The target is muscle fatty acid-binding protein from Elateroidea.

Target sequence: MALDAFLGKKYKLESSENFDEYLKAIGVNIMLRKVANTASPVVELTKSGDQYTISSVTTFRTIVVSFKDGVEFETDTVDGRKVKSTITVDGTTLHEVQKDASGKEHTIDRLFSENEIKMVLKYDDIVCIRIYKSQ

Starting minibinder: MSEEFKEAIKLFEEFKEDFEEAKENGDVEELLDDDDEKDEILDTLENMMDFAKQNGDEELAEEIKKFYKKLKR

A model of the two together, with the target as the first chain:
Amino acid sequence: MALDAFLGKKYKLESSENFDEYLKAIGVNIMLRKVANTASPVVELTKSGDQYTISSVTTFRTIVVSFKDGVEFETDTVDGRKVKSTITVDGTTLHEVQKDASGKEHTIDRLFSENEIKMVLKYDDIVCIRIYKSQ
Amino acid sequence: MSEEFKEAIKLFEEFKEDFEEAKENGDVEELLDDDDEKDEILDTLENMMDFAKQNGDEELAEEIKKFYKKLKR
Repeated sequence: MALDAFLGKKYKLESSENFDEYLKAIGVNIMLRKVANTASPVVELTKSGDQYTISSVTTFRTIVVSFKDGVEFETDTVDGRKVKSTITVDGTTLHEVQKDASGKEHTIDRLFSENEIKMVLKYDDIVCIRIYKSQ
Repeated sequence: MSEEFKEAIKLFEEFKEDFEEAKENGDVEELLDDDDEKDEILDTLENMMDFAKQNGDEELAEEIKKFYKKLKR
């Protein structure tokens, strides 16, 4: 699998565009938006059997998400609210769709390469781009 | 001083500013009405408090603790 080439690699946030606007639009509280905007997460993808794990480690928080390709699961948004998520593997890209309790959707695409992850978050007309560089 | 401790100081000052602005605007209840969000804020403050103690700044750790208790009420 093409994505397996990047398992265990650590990528640190280098740039972020429109993240506060994205977080505000999906309803994240201003104090938690400040936590998220201040953070420079280190992201790692691992796999055990057919289960993937994405970890995002910051100074004050560690977020861990485990999933199987195409299988819906319940997880938390960055602000602790419950959502339903489905992550699919497509080559070197992870496509994530999250649905809140109201049925509103937002998407998170993670494009992996040797030197970077390009993260594209979309909600309504807002496109947020975050670039993580390999450590 | 560690980079994590510098981040803790900066973020704590921003939390205080946000809370004071909400008080001036009558919005404190709106700011803290969701239990899951409030718990995440409180957890963040606990981690900040720990970093202050680890860096030997007991005065800052106590200041953060007072703010934590204020929000938890």

All structures and binding changes here are computed predictions, not measurements.

## Trial 1

The binder mutations are p.Leu31Asp and p.Glu37Asn. Leu31 touches target Met31 and makes a backbone hydrogen bond with Asn29, while Glu37 lies against target Leu32 and Asp79 and pairs with Arg81. Predicted affinity is much lower, and no reliable complex emerges. Placing a charge against methionine may be costly, but either mutation could be responsible.

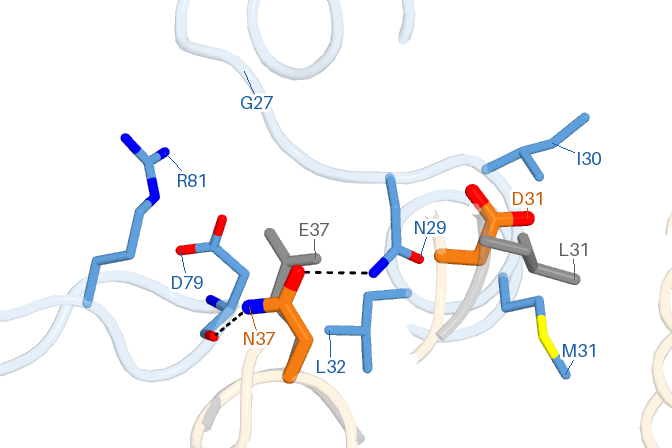
p.Leu31Asp and p.Glu37Asn near target Asn29, Met31, Leu32 and Arg81, with old side chains gray, new ones orange and target residues blue. Each close-up shows one of several predicted models, with close polar atoms joined by dashes; some don't hold up in repeat predictions, and the text doesn't count them.

## Trial 2

Here p.Glu37Asn accompanies p.Glu7Trp, which replaces a residue that hydrogen-bonds to target Thr59 and touches Phe60. The design is predicted to bind more weakly. Trp7 meets target Thr38 and Phe60, and Asn37 meets Asn29. Losing the Thr59 hydrogen bond or the Arg81 salt bridge could explain the drop.

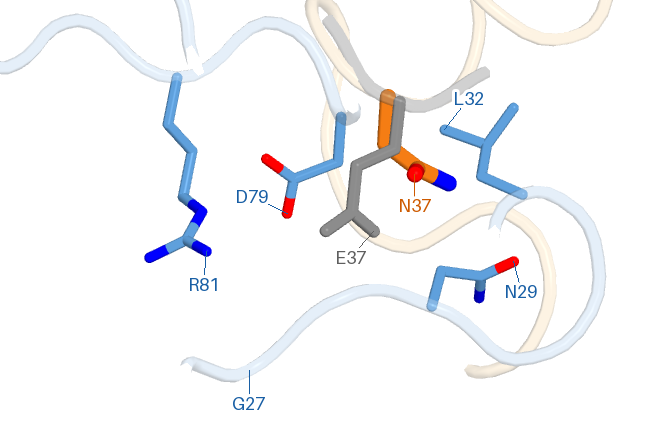
p.Glu37Asn near target Asn29, Leu32, Asp79 and Arg81.

## Trial 3

p.Glu4Arg and p.Asn47Gln alter a helix 1 contact with target Thr59 and a helix 3 hydrogen bond to the target's Phe60 backbone. Predicted affinity is far lower. The binder docks differently and neither new residue keeps a stable contact, so longer side chains may fit this loop poorly.

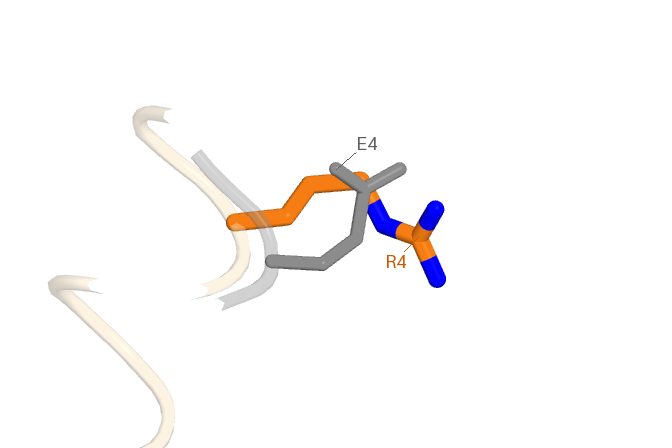
p.Glu4Arg, with the earlier binder superimposed and no target residue near enough to draw.

## Trial 4

p.Ala8Val enlarges a helix 1 residue resting on target Phe60. Predicted affinity is higher, making this the current lead. Val8 only grazes target Thr59 and Phe60, and binder Phe51 loses Phe60, so the contacts don't explain the gain.

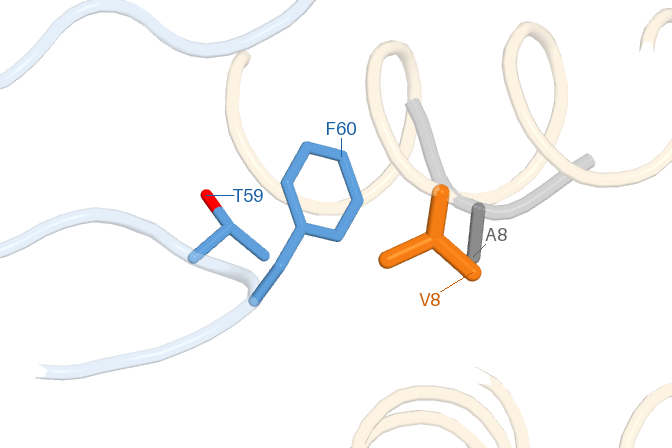
p.Ala8Val beside target Thr59 and Phe60.

## Trial 5

p.Ile41Lys changes a helix 3 residue lying against target Met31 and Leu32. The variant is predicted to bind much more weakly, with no dependable docking arrangement. This hydrophobic patch probably cannot compensate for burying a charge.

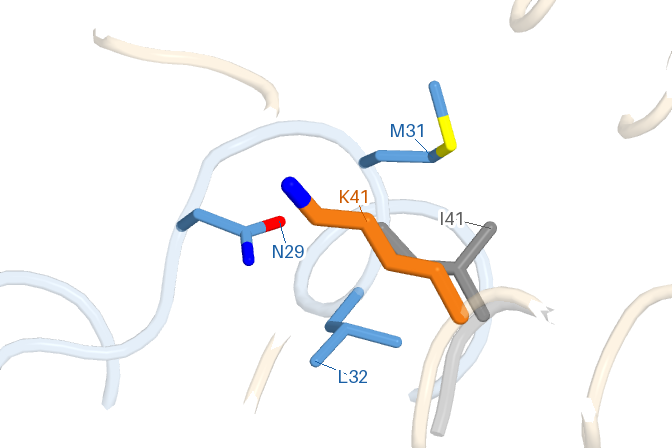
p.Ile41Lys near target Asn29, Met31 and Leu32.

## Trial 6

Next come p.Glu7Asp and p.Phe67Ile. In the current lead, Glu7 touches target Thr38 and hydrogen-bonds to Thr59, while Phe67 in helix 4 brushes Met31. Predicted affinity is lower. Asp7 keeps only Thr38 and Ile67 has no stable contact, suggesting that one or both lack the necessary reach.

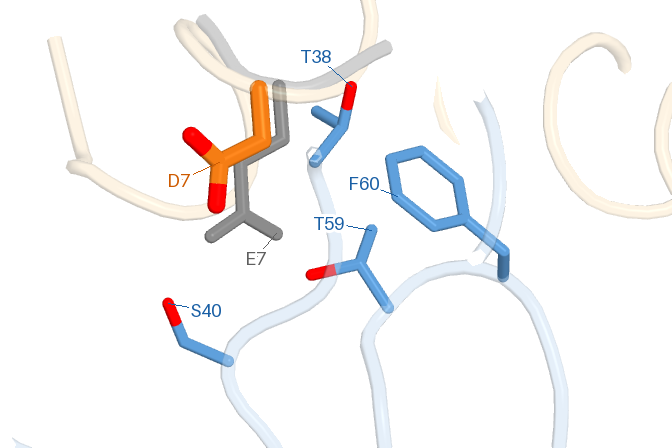
p.Glu7Asp near target Thr38, Thr59 and Phe60.

## Trial 7

p.Glu37Asp and p.Glu40Leu both fall in helix 3. Glu37 touches target Asn29 and Leu32, close to the like-charged Asp79. Glu40 touches target Leu32, Asp79 and Gly80 and pairs with Arg61. The pair is predicted to bind more tightly and becomes the current lead.

Asp37 keeps the same neighbors, while Leu40 retains target Leu32 and Asp79 without the salt bridge. Elsewhere, binder Glu14 gains a hydrogen bond to target Thr38. Replacing an acid beside Asp79 with leucine plausibly eases repulsion and improves packing, though neither mutation is tested alone.

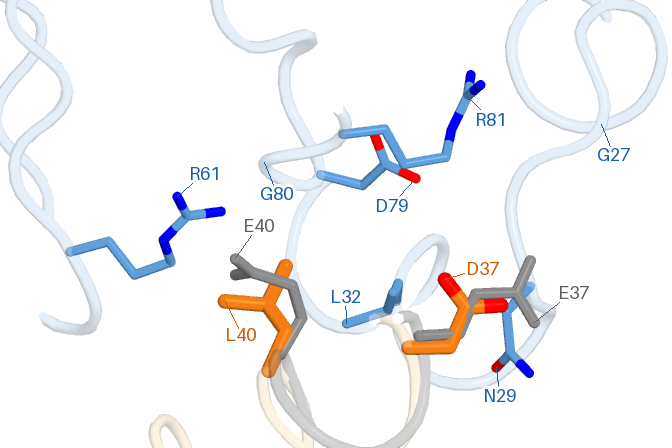
p.Glu37Asp and p.Glu40Leu near target Asn29, Leu32, Arg61 and Asp79.

## Trial 8

p.Ile41Met revisits the residue covering target Met31 and Leu32. Predicted affinity is lower. Met41 keeps both partners, but binder Glu14 loses target Lys34 and Thr38, and binder Asp37 loses Asn29. Shape seems to matter alongside hydrophobicity, with branched isoleucine fitting better than flexible methionine.

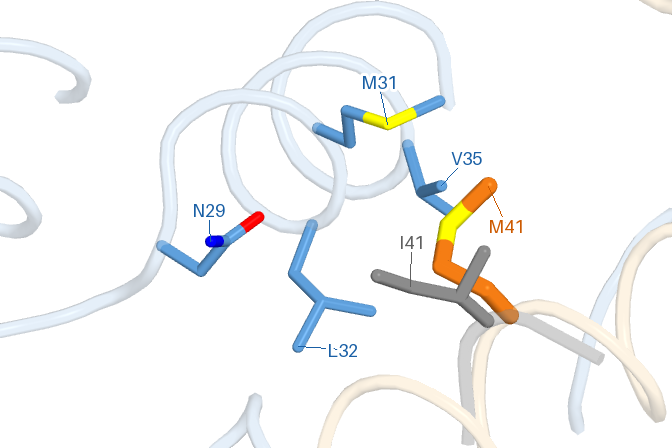
p.Ile41Met near target Met31, Leu32 and Val35.

## Trial 9

This trial combines p.Val8Ile and p.Asp18Gly. Val8 skims target Thr59 and Phe60, while Asp18 touches target Ile30 and Met31 and forms a salt bridge with Lys34. Predicted affinity is much lower. Ile8 sits more firmly on its partners, but Gly18 hardly reaches the target. Glycine may sacrifice packing and helix stability, although crowding by Ile8 is also possible.

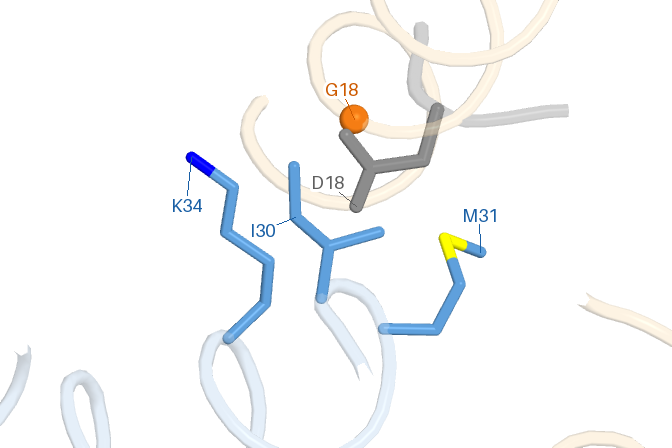
p.Asp18Gly opposite target Ile30, Met31 and Lys34.

## Trial 10

p.Phe67Arg replaces the ring that now rests on target Met31. The design is predicted to bind far more weakly, and its placement becomes uncertain. Arginine probably suits neither the methionine nor the packing of the binder's own helices.

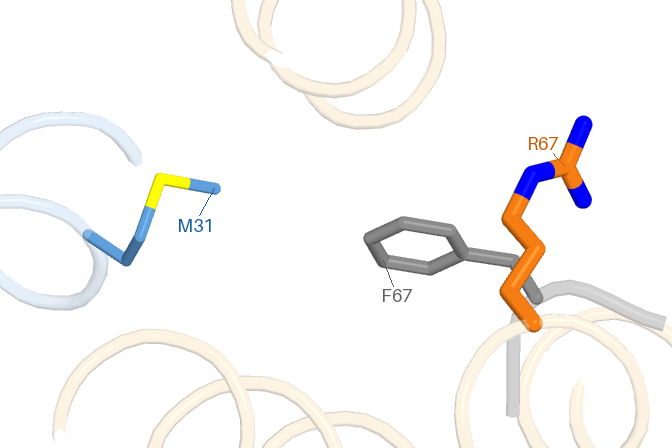
p.Phe67Arg beside target Met31.

## Trial 11

p.Glu3Met changes the salt-bridge partner of target Lys12, and p.Glu7Asp again shortens the residue contacting target Thr38 and Thr59. Predicted affinity is lower. Met3 finds no lasting partner, and Asp7 again misses Thr59. That recurring loss points toward position 7 without isolating it.

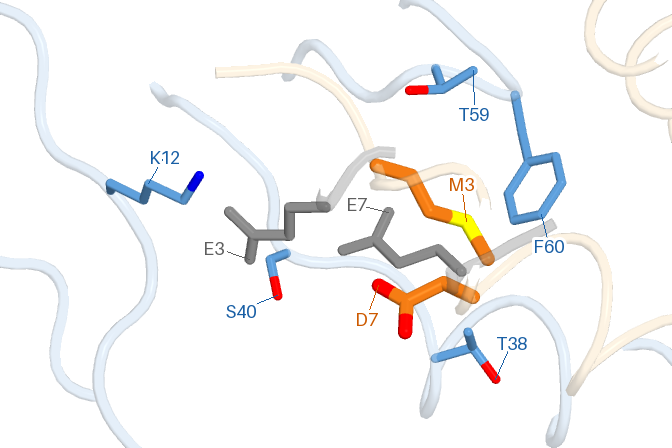
p.Glu3Met and p.Glu7Asp near target Lys12, Thr38 and Thr59.

## Trial 12

p.Glu3Asp shortens the acid paired with target Lys12. Predicted affinity is essentially unchanged, and the current lead stays. Asp3 makes no stable contact, so this salt bridge appears dispensable.

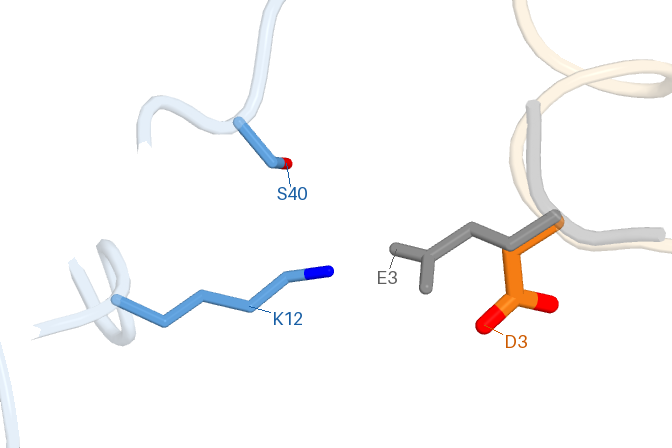
p.Glu3Asp near target Lys12 and Ser40.

## Trial 13

The mutations are p.Glu4Pro, at a contact with target Thr59, and p.Thr44Val, at a contact with target Val35. This design is predicted to bind more tightly and takes over as the current lead.

Pro4 keeps Thr59, while Val44 reaches target Val35, Phe60 and Arg61. Exchanging threonine's hydroxyl for a methyl plausibly suits this largely nonpolar surface, and proline is often tolerated at a helix's start. Their separate contributions are unknown.

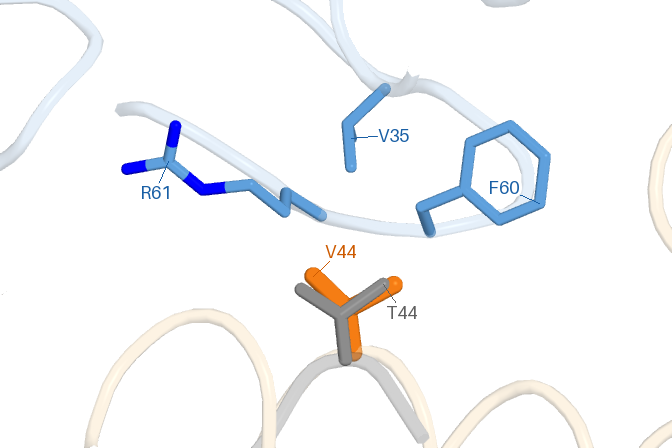
p.Thr44Val near target Val35, Phe60 and Arg61.

## Trial 14

p.Pro4Asn and p.Lys10His change a residue touching target Thr59 and one grazing Thr38. Predicted affinity stays about level, so neither is kept. Asn4 hydrogen-bonds to Thr59 and His10 settles against Thr38. These new contacts may merely replace interactions with water.

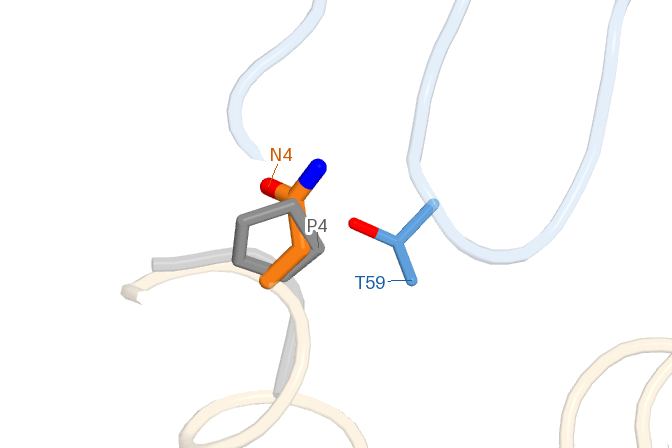
p.Pro4Asn beside target Thr59.

## Trial 15

p.Phe15Leu shrinks a helix 1 residue spanning target Met31 and Val35. Predicted affinity is about the same, and the mutation is not carried forward. Leu15 keeps only Met31, suggesting that the aromatic ring is optional.

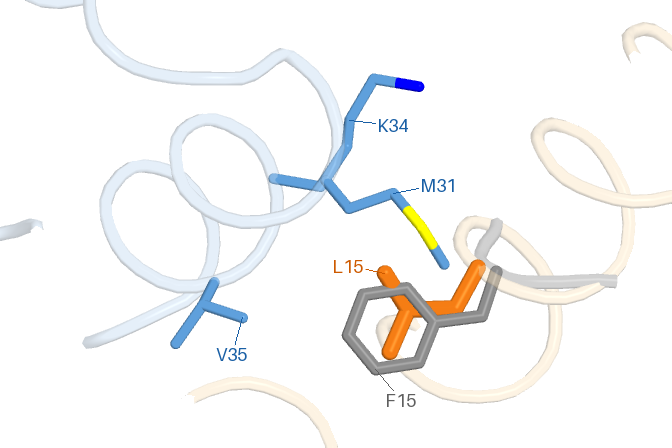
p.Phe15Leu near target Met31, Lys34 and Val35.

## Trial 16

p.Phe12His alters a binder residue with no stable target contact, and p.Asp18Ile replaces the acid paired with target Lys34. Predicted affinity hardly moves, and neither is retained. His12 remains unengaged, while Ile18 lies against target Ile30, Met31 and Lys34. Nonpolar packing may compensate for the salt bridge, which glycine could not do.

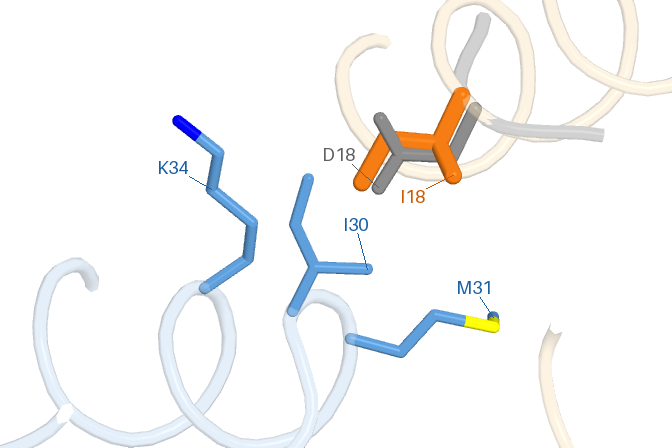
p.Asp18Ile opposite target Ile30, Met31 and Lys34.

## Trial 17

p.Asp27Thr changes a helix 2 residue without a regular target partner. The variant is predicted to bind about as well, leaving the current lead in place. Thr27 also stays clear of the target, which likely explains the tolerance.

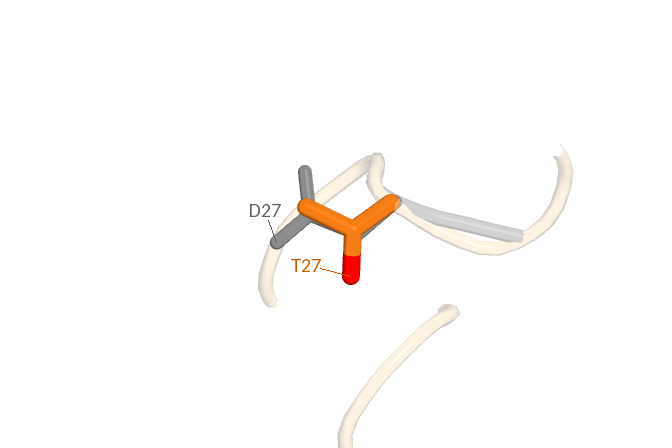
p.Asp27Thr, with no target residue near enough to draw.

## Trial 18

p.Glu3Trp puts a large ring in place of the acid facing target Lys12. Predicted affinity is much lower. Trp3 meets target Ser40, and binder Leu32 loses target Met31. Since aspartate gives up the same salt bridge harmlessly, bulk or hydrophobicity is the likelier problem.

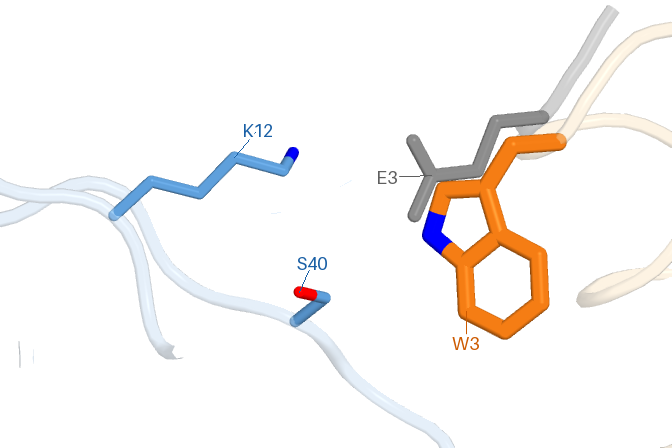
p.Glu3Trp near target Lys12 and Ser40.

## Trial 19

p.Glu7Tyr is paired with p.Leu40His. Glu7 touches target Thr38 and Phe60 and hydrogen-bonds to Thr59, while Leu40 covers target Leu32, Arg61 and Asp79. The result is predicted to bind much more weakly.

Tyr7 keeps only Thr38. His40 touches target Leu32 and Gly80 and hydrogen-bonds to the Asp79 backbone, but it and binder Val44 both lose Arg61. The missing Thr59 bond and altered packing could each contribute.

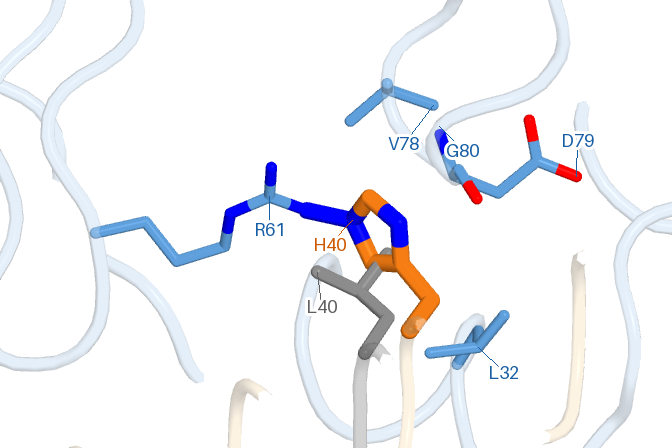
p.Leu40His near target Leu32, Arg61, Asp79 and Gly80.

## What this target wants

The best design comes from trial 13 and carries p.Glu4Pro, p.Ala8Val, p.Glu37Asp, p.Glu40Leu and p.Thr44Val. Its modelled interface is confident, and its predicted affinity is much higher than the starting design's.

Final sequence: MSEPFKEVIKLFEEFKEDFEEAKENGDVEELLDDDDDKDLILDVLENMMDFAKQNGDEELAEEIKKFYKKLKR

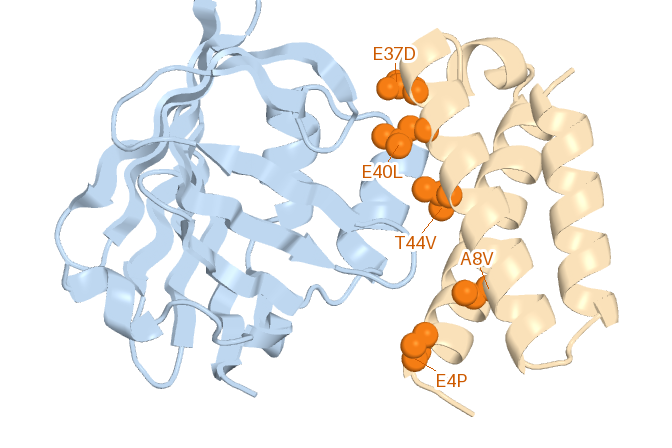
The final complex, with the target pale blue, the binder pale orange and side chains that differ from the start as orange spheres.

The predictions favor nonpolar coverage of target Met31, Leu32, Val35 and Phe60. Binder Leu11, Phe15, Leu31, Leu40, Ile41, Val44, Met48 and Phe67 supply it. Isoleucine is preferred at 41, leucine can substitute at 15, and valine beats alanine at 8.

Among the binder's polar residues, the predictions support keeping Glu7 for target Thr59, Asn47 for the Phe60 backbone and an acid at 37, though this evidence comes only from paired mutations. Position 18 appears to accept either an acid or a nonpolar side chain against target Lys34, and position 4 accommodates proline or asparagine.

The predictions disfavor positive charges at binder positions 41 and 67 and tryptophan at 3. Less certainly, they argue against aspartate at 31, glycine at 18 and histidine at 40. An extra hydrogen bond or salt bridge alone is no guarantee of higher predicted affinity.